The target was the exodeoxyribonuclease 7 small subunit from Selenomonadales: MNKKSMNKMSFEEAIKKLEEIVKHLERGELTLDESLTQFSEGIALSQHCLARLENAEQQIDKMLREEEGTIIEKPLQLQEDAKC

The starting binder was a 74-residue miniprotein: MSIEEIKERLAELAERADEIIAELNEIFEEIEEEPGDVREELEGLLDELYDNVVEILGRIEDLIDALEEIERRS

This is the structural model for those sequences.
Amino acid sequence: MNKKSMNKMSFEEAIKKLEEIVKHLERGELTLDESLTQFSEGIALSQHCLARLENAEQQIDKMLREEEGTIIEKPLQLQEDAKC
Amino acid sequence: MSIEEIKERLAELAERADEIIAELNEIFEEIEEEPGDVREELEGLLDELYDNVVEILGRIEDLIDALEEIERRS
């Protein structure tokens, strides 16, 4: 999977791909070289997930600190934020 | 998307992360049976992946808690 596909990947897609990678590793169907490649891809996906979560956390922290109970009604911090 | 819908999606994602953690623990047990040099290389990558997924799960749970607090304040 190339970097451009990962940059556009939603959080849900990244988690699903990560789950698939780990299942493949667990079944033992991969060679050592393939396993190392899959672990590396899994780590990259997990880092992408953490970056997406950091953005969501910052927005929610702002809402909680303002005391007015304002809710951001714009859709989707986890699925459609693929600008970059 | 409503706060309730976001919480439901986050809960499903937390479940998936928890299942991934369980499967990573199974891989830890399988790797313990490997010769030492192969084990060390795989364990390093597995440790890093495990730590990241555990952090993902914790952050998802924190987001759910924060959304619930927003609902209580409104």

The site was helical, with a hydrophobic surface that included target Phe11, Ile15, Val22, Phe39, Ile43 and Leu53, bordered by acidic Glu12, Glu19, Glu26 and Glu57. The binder laid two helices against it. All structures and outcomes here were computed from models of the interface, not measured. Each candidate carried mutations in the incumbent, the best binder so far.

## Candidate 1

Leu13Arg and Ile60Gly replaced a first-helix leucine resting on target Phe11, Glu12 and Ile15, and a second-helix isoleucine on target Phe11 and Leu53. If tested, this candidate was expected to fall far behind the incumbent. Arg13 formed a salt bridge with target Glu12 but lost Ile15, while Gly60 scarcely reached Leu53. The bridge probably could not repay the lost packing, and glycine also destabilizes helices.

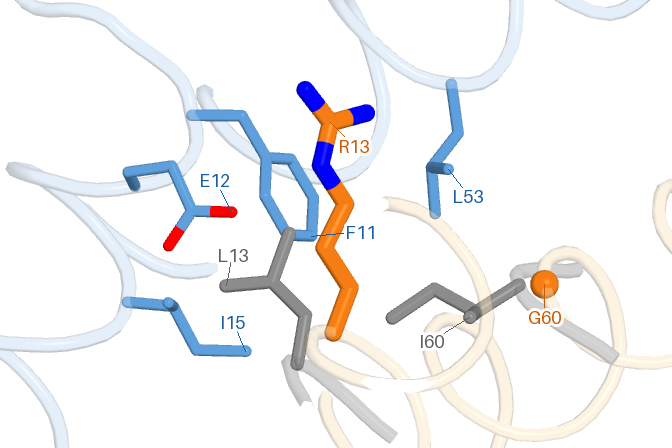
Leu13Arg and Ile60Gly near target Phe11, Glu12, Ile15 and Leu53, with old side chains gray, new ones orange and target residues blue. Dashes in these pictures mark polar contacts in a single prediction; the discussion ignores those that don't recur across predictions.

## Candidate 2

Glu26Arg reversed a charge facing the target's own Glu26, and Asn52His replaced a residue hydrogen-bonded to target Ser46 and touching Leu50. The result was a looser predicted binder. Arg26 made a salt bridge, and His52 kept its predecessor's contacts while adding target Gln47. These apparent gains left the decline unexplained.

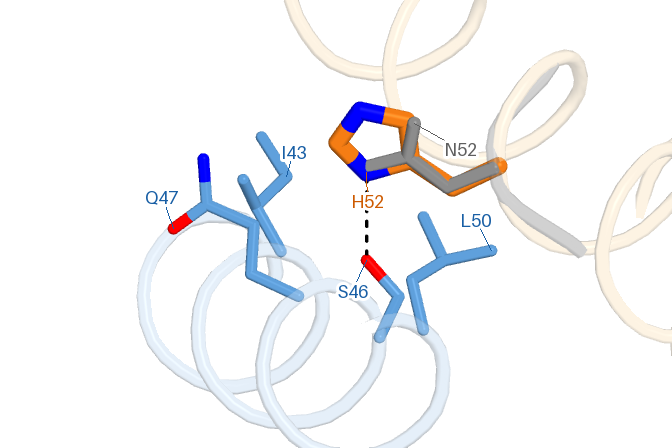
Asn52His beside target Ser46, Gln47 and Leu50.

## Candidate 3

Glu30Ser removed an acid near target Glu26, and Val38Ile enlarged a residue grazing target Leu32. According to the model, affinity was probably about the same. Ser30 made no lasting contact and Ile38 still only grazed Leu32, suggesting that both were peripheral. The incumbent stayed.

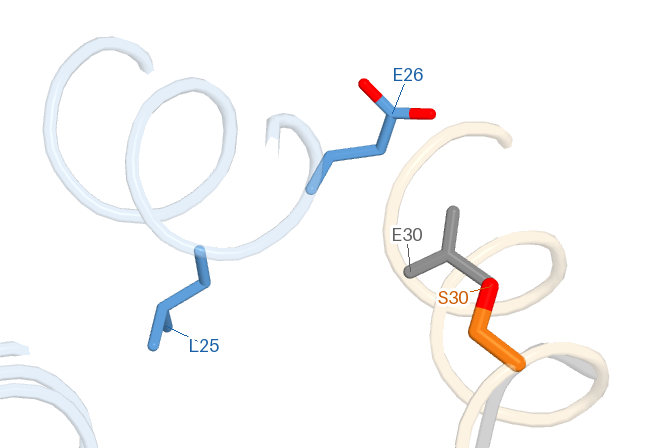
Glu30Ser near target Leu25 and Glu26.

## Candidate 4

Arg16Trp replaced an arginine that paired with target Glu19 and lay against Ile15 and Lys16. Ile20Lys changed a residue nestled among target Leu18, Glu19 and Val22. Together they severely undermined the predicted interaction. No reliable pose emerged, so sacrificing a salt bridge and charging a hydrophobic position were only plausible causes.

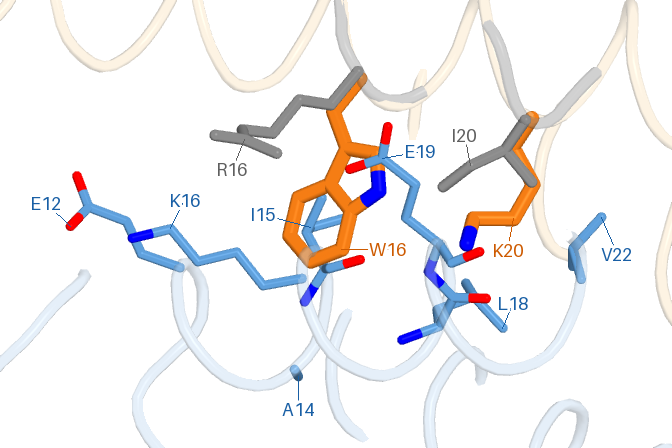
Arg16Trp and Ile20Lys overlaid on the incumbent's pose, near target Ile15, Leu18, Glu19 and Val22.

## Candidate 5

Glu30Asp shortened the acid near target Glu26, while Arg59Gln neutralized a second-helix residue that bridged to target Glu57 and leaned on Leu53. Computed affinity turned out much lower. Asp30 hardly met the target, and Gln59 retained only Leu53. Losing the salt bridge was the likelier cause, although binder Arg73 also lost a hydrogen bond to the target backbone.

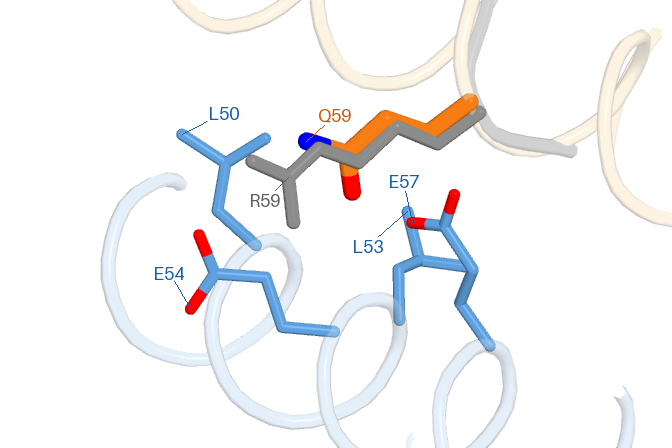
Arg59Gln beside target Leu53 and Glu57.

## Candidate 6

Arg9His and Arg59His replaced arginines paired with target Glu12 and Glu57, respectively. The pair greatly weakened predicted affinity. His9 still touched Glu12 and His59 hydrogen-bonded to Glu57, but both salt bridges vanished. Histidine, shorter and mostly neutral, seemed a poor substitute at one or both positions.

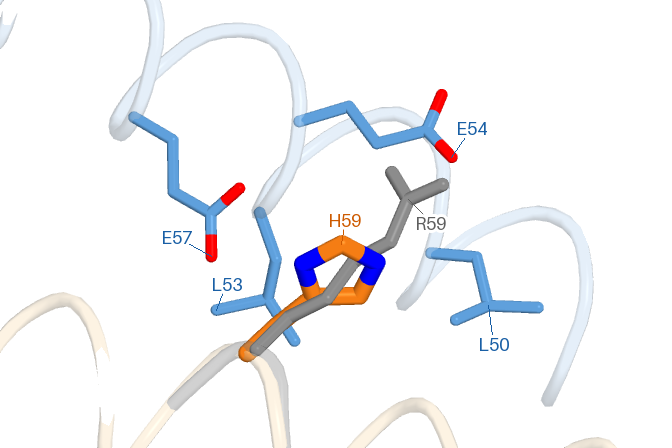
Arg59His beside target Leu53 and Glu57.

## Candidate 7

Leu45Ile reshaped a side chain lying on target Leu36, Phe39 and Ile43. Arg73Asn shortened one that packed against target Leu64 and hydrogen-bonded to its backbone. This candidate was projected to trail the incumbent badly. Ile45 traded target Leu36 for Ser40, and Asn73 made no persistent contact. Either the altered branching or the lost reach could have been responsible.

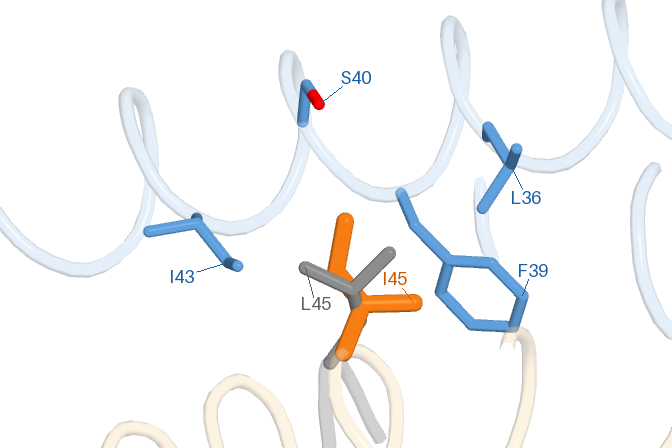
Leu45Ile among target Leu36, Phe39, Ser40 and Ile43.

## Candidate 8

Ile3Val trimmed a residue with no stable target contact, and Arg16Gln removed the positive charge paired with target Glu19. The modelled binder held less tightly than the incumbent. Val3 remained uninvolved, while Gln16 kept target Ile15 and hydrogen-bonded to Glu19. A neutral bond probably served this acidic patch less well than a salt bridge.

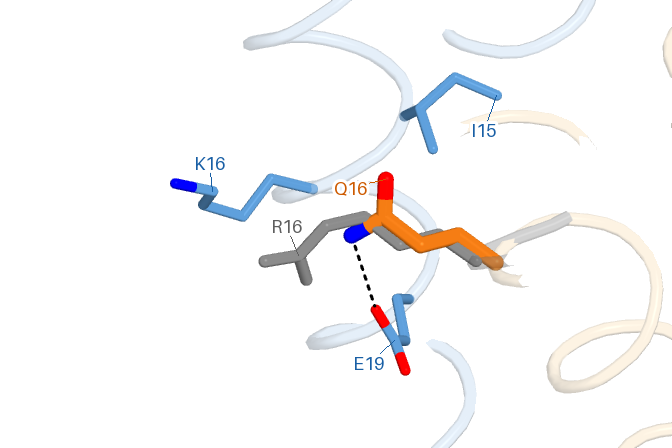
Arg16Gln near target Ile15, Lys16 and Glu19.

## Candidate 9

Ile56Met changed a second-helix residue surrounded by target Phe11, Ser46, Cys49, Leu50 and Leu53. Leu63Ser shrank one touching target Ala56 and Glu57. In the model, the pair boosted affinity and became the new incumbent. Met56 reached target Ile15 while giving up Leu50 and Leu53, and Ser63 only brushed the surface. Binder Ile3 and Leu49 gained target Met63 and Leu18, respectively. Flexible methionine may have let the helices settle better, though neither mutation was tested alone.

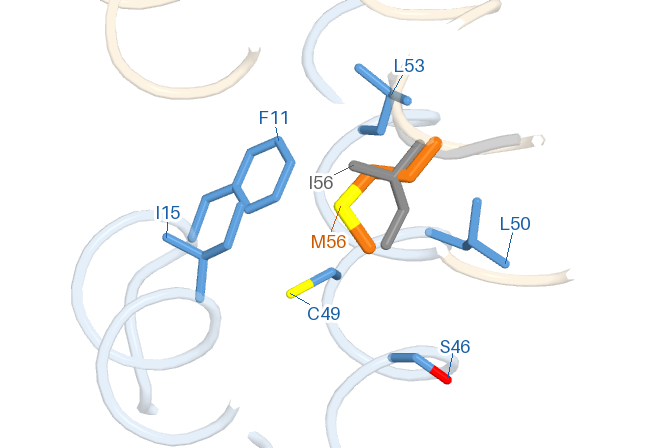
Ile56Met among target Phe11, Ile15, Ser46, Cys49 and Leu53.

## Candidate 10

Glu23Lys reversed a charge near target Glu19, Lys23 and Glu26, and Ile27Glu put an acid where isoleucine covered target Leu25 and Glu26. These changes sharply eroded the computed interaction. Lys23 touched target Val22 and Glu26 without a salt bridge. Glu27 hydrogen-bonded to the backbone of target Glu26, but its charge probably suited neither that acid nor the nonpolar Leu25.

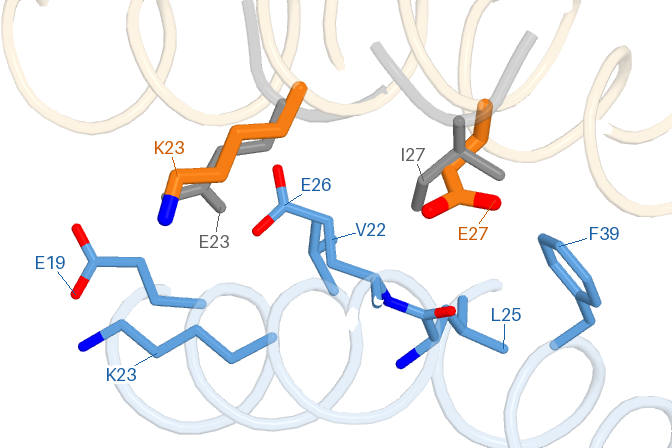
Glu23Lys and Ile27Glu near target Val22, Leu25 and Glu26.

## Candidate 11

Arg59Glu reversed the charge paired with target Glu57, and Arg73Glu reversed one now only skimming target Glu68 and Ile71. Predicted affinity came out far lower. Glu59 faced target Glu54 and Glu57, and Glu73 faced Glu68, so repulsion was the likely explanation.

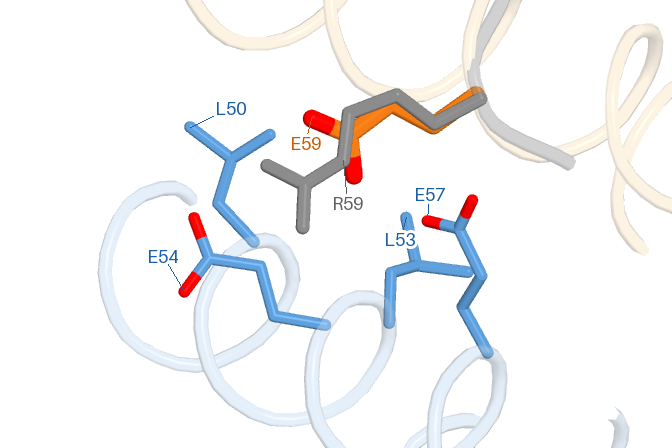
Arg59Glu near target Glu54 and Glu57.

## Candidate 12

Leu13Tyr enlarged the residue on target Phe11 and Glu12, while Ile20Leu reshaped the one on target Leu18, Glu19 and Val22. The combination improved predicted affinity and took over as incumbent. Tyr13 added target Ile15 and a hydrogen bond to Glu12, and Leu20 kept the same partners. Binder Arg16 took over the salt bridge to target Glu12 from Arg9. Tyrosine's ring and hydroxyl plausibly suited this boundary between nonpolar and acidic surface, although Leu20 may have contributed.

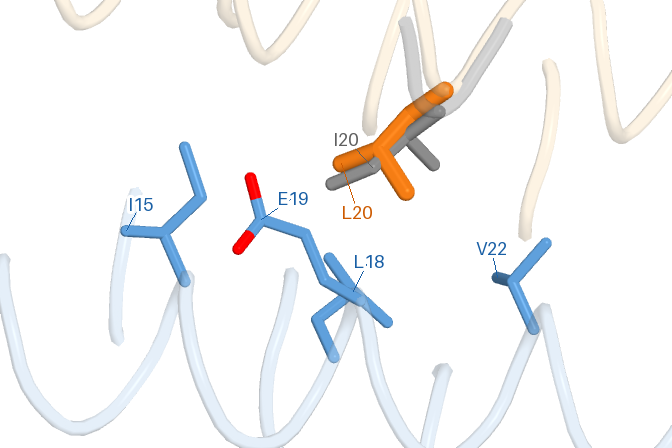
Ile20Leu among target Ile15, Leu18, Glu19 and Val22.

## Candidate 13

Arg9Met replaced an arginine now without a steady partner, and Glu30Gln neutralized an acid just brushing target Leu25 and Glu26. This candidate was expected to finish about level with the incumbent, which was retained. Met9 touched Leu78 and Gln79 in the target's tail, and Gln30 hydrogen-bonded to the backbone of target Glu26. Such outlying contacts apparently added little.

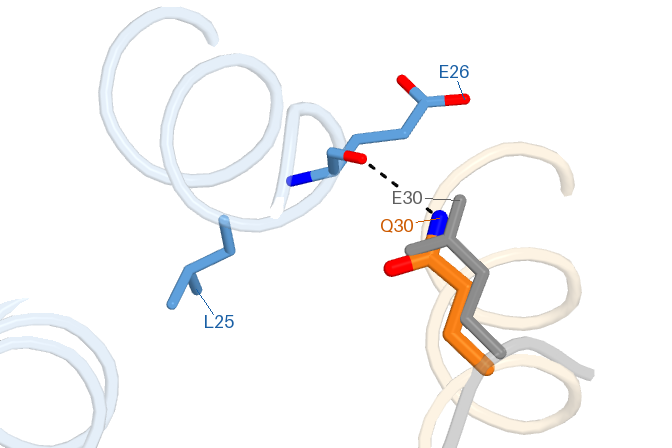
Glu30Gln beside target Leu25 and Glu26.

## Candidate 14

Tyr13Leu and Met56Ile restored two starting residues, removing the tyrosine bonded to target Glu12 and the methionine then touching target Phe11, Cys49 and Leu53. The result was a weaker predicted binder. Leu13 lost the hydrogen bond and target Ile15, whereas Ile56 added target Ser46 and Leu50. The bridge to target Glu12 passed back from binder Arg16 to Arg9. At least one of Tyr13 and Met56 therefore seemed to matter.

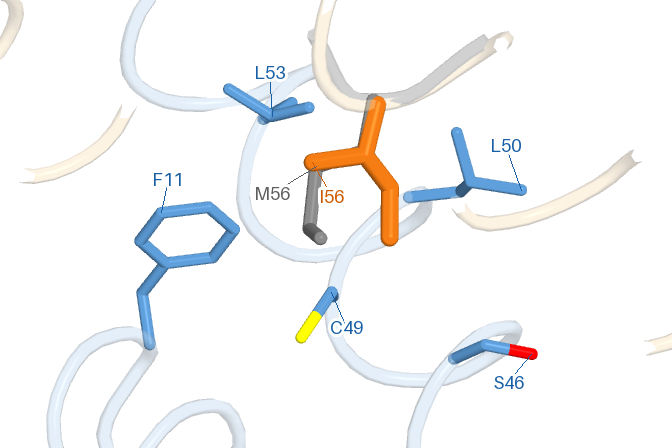
Met56Ile among target Phe11, Ser46, Cys49, Leu50 and Leu53.

## Candidate 15

Tyr13Phe deleted the hydroxyl near target Glu12, and Arg16Phe replaced the arginine bridging target Glu12 and Glu19. The model indicated a steep fall in affinity. Phe13 preserved the packing and Phe16 still met target Ile15, but the hydrogen bond and both salt bridges were gone. Nonpolar rings probably left those carboxylates poorly compensated.

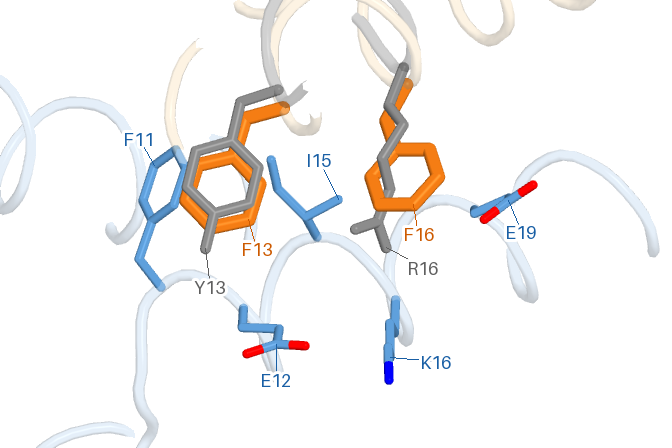
Tyr13Phe and Arg16Phe near target Phe11, Glu12, Ile15 and Glu19.

## Candidate 16

Ile3Leu altered a residue touching target Met63, and Val53Thr added polarity to one barely reaching target Leu18. The modelled interaction was essentially undisturbed, and the incumbent remained. Neither new residue held a lasting contact, suggesting that the old contacts were dispensable.

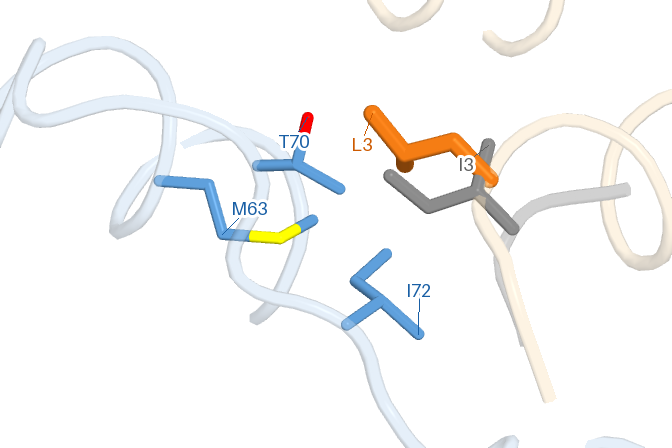
Ile3Leu near target Met63, Thr70 and Ile72.

## Candidate 17

Ile27Thr and Leu67Arg put polar residues where the binder covered target Leu25 and Glu26 at one end of the interface and Ile60 at the other. Predicted affinity proved far lower. The model found no dependable pose, perhaps because one or both ends needed hydrophobic cover.

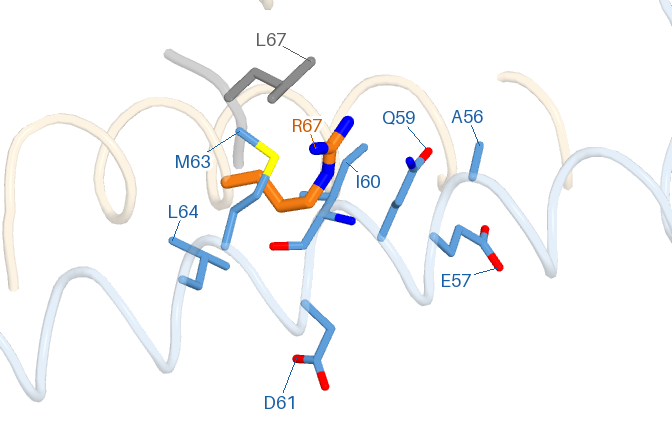
Leu67Arg overlaid on the incumbent's pose, near target Ile60, Met63 and Leu64.

## Candidate 18

Leu24Lys charged a residue resting on target Val22, and Arg59Gln removed the arginine that touched target Leu50 and paired with Glu57. This pair heavily weakened computed affinity. The pose was too uncertain to interpret, but a charge against valine and a missing salt bridge were both plausible liabilities.

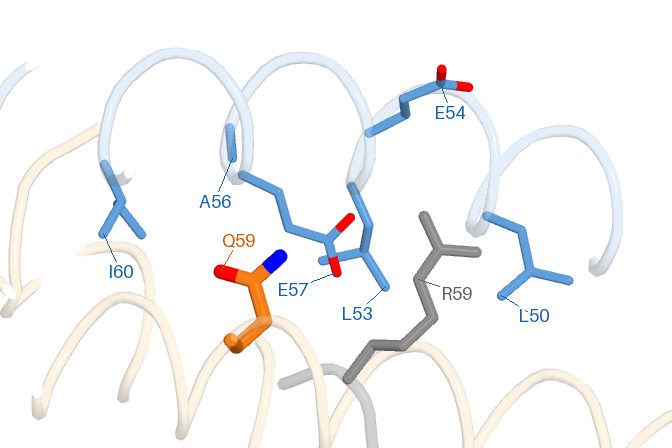
Arg59Gln overlaid on the incumbent's pose, near target Leu50, Leu53 and Glu57.

## What the predictions favored

The best design was candidate 12, which carried Leu13Tyr, Ile20Leu, Ile56Met and Leu63Ser. It had a confidently modelled interface and was predicted to bind better than the start: MSIEEIKERLAEYAERADELIAELNEIFEEIEEEPGDVREELEGLLDELYDNVVEMLGRIEDSIDALEEIERRS

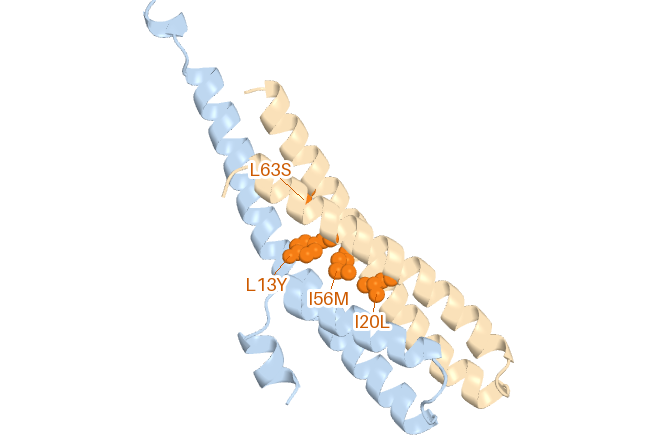
The final complex, with the target pale blue, the binder pale orange and side chains differing from the start as orange spheres.

Because mutations came in pairs, preferences at single positions remained inferences. The predictions favored hydrophobic binder residues at 20, 24 and 27, against target Leu18, Val22 and Leu25, and at 45, 60 and 67, against target Phe39, Leu53 and Ile60, respectively. Binder Leu42, Leu46 and Leu49 also covered target Phe39 but were never varied. Tyr13 and Met56 were preferred together around target Phe11, with tyrosine also bonding to Glu12.

Along the acidic border, the models favored binder Arg16 for target Glu12 and Glu19, and Arg59 for target Glu57, and every candidate that replaced either fared worse. Binder positions 3, 30, 38 and 53 tolerated modest changes, as did 9 once Arg16 had taken its partner. The changes to avoid were charged, polar or glycine residues on the main hydrophobic face, acids opposite target Glu57, and new salt bridges bought at the expense of packing.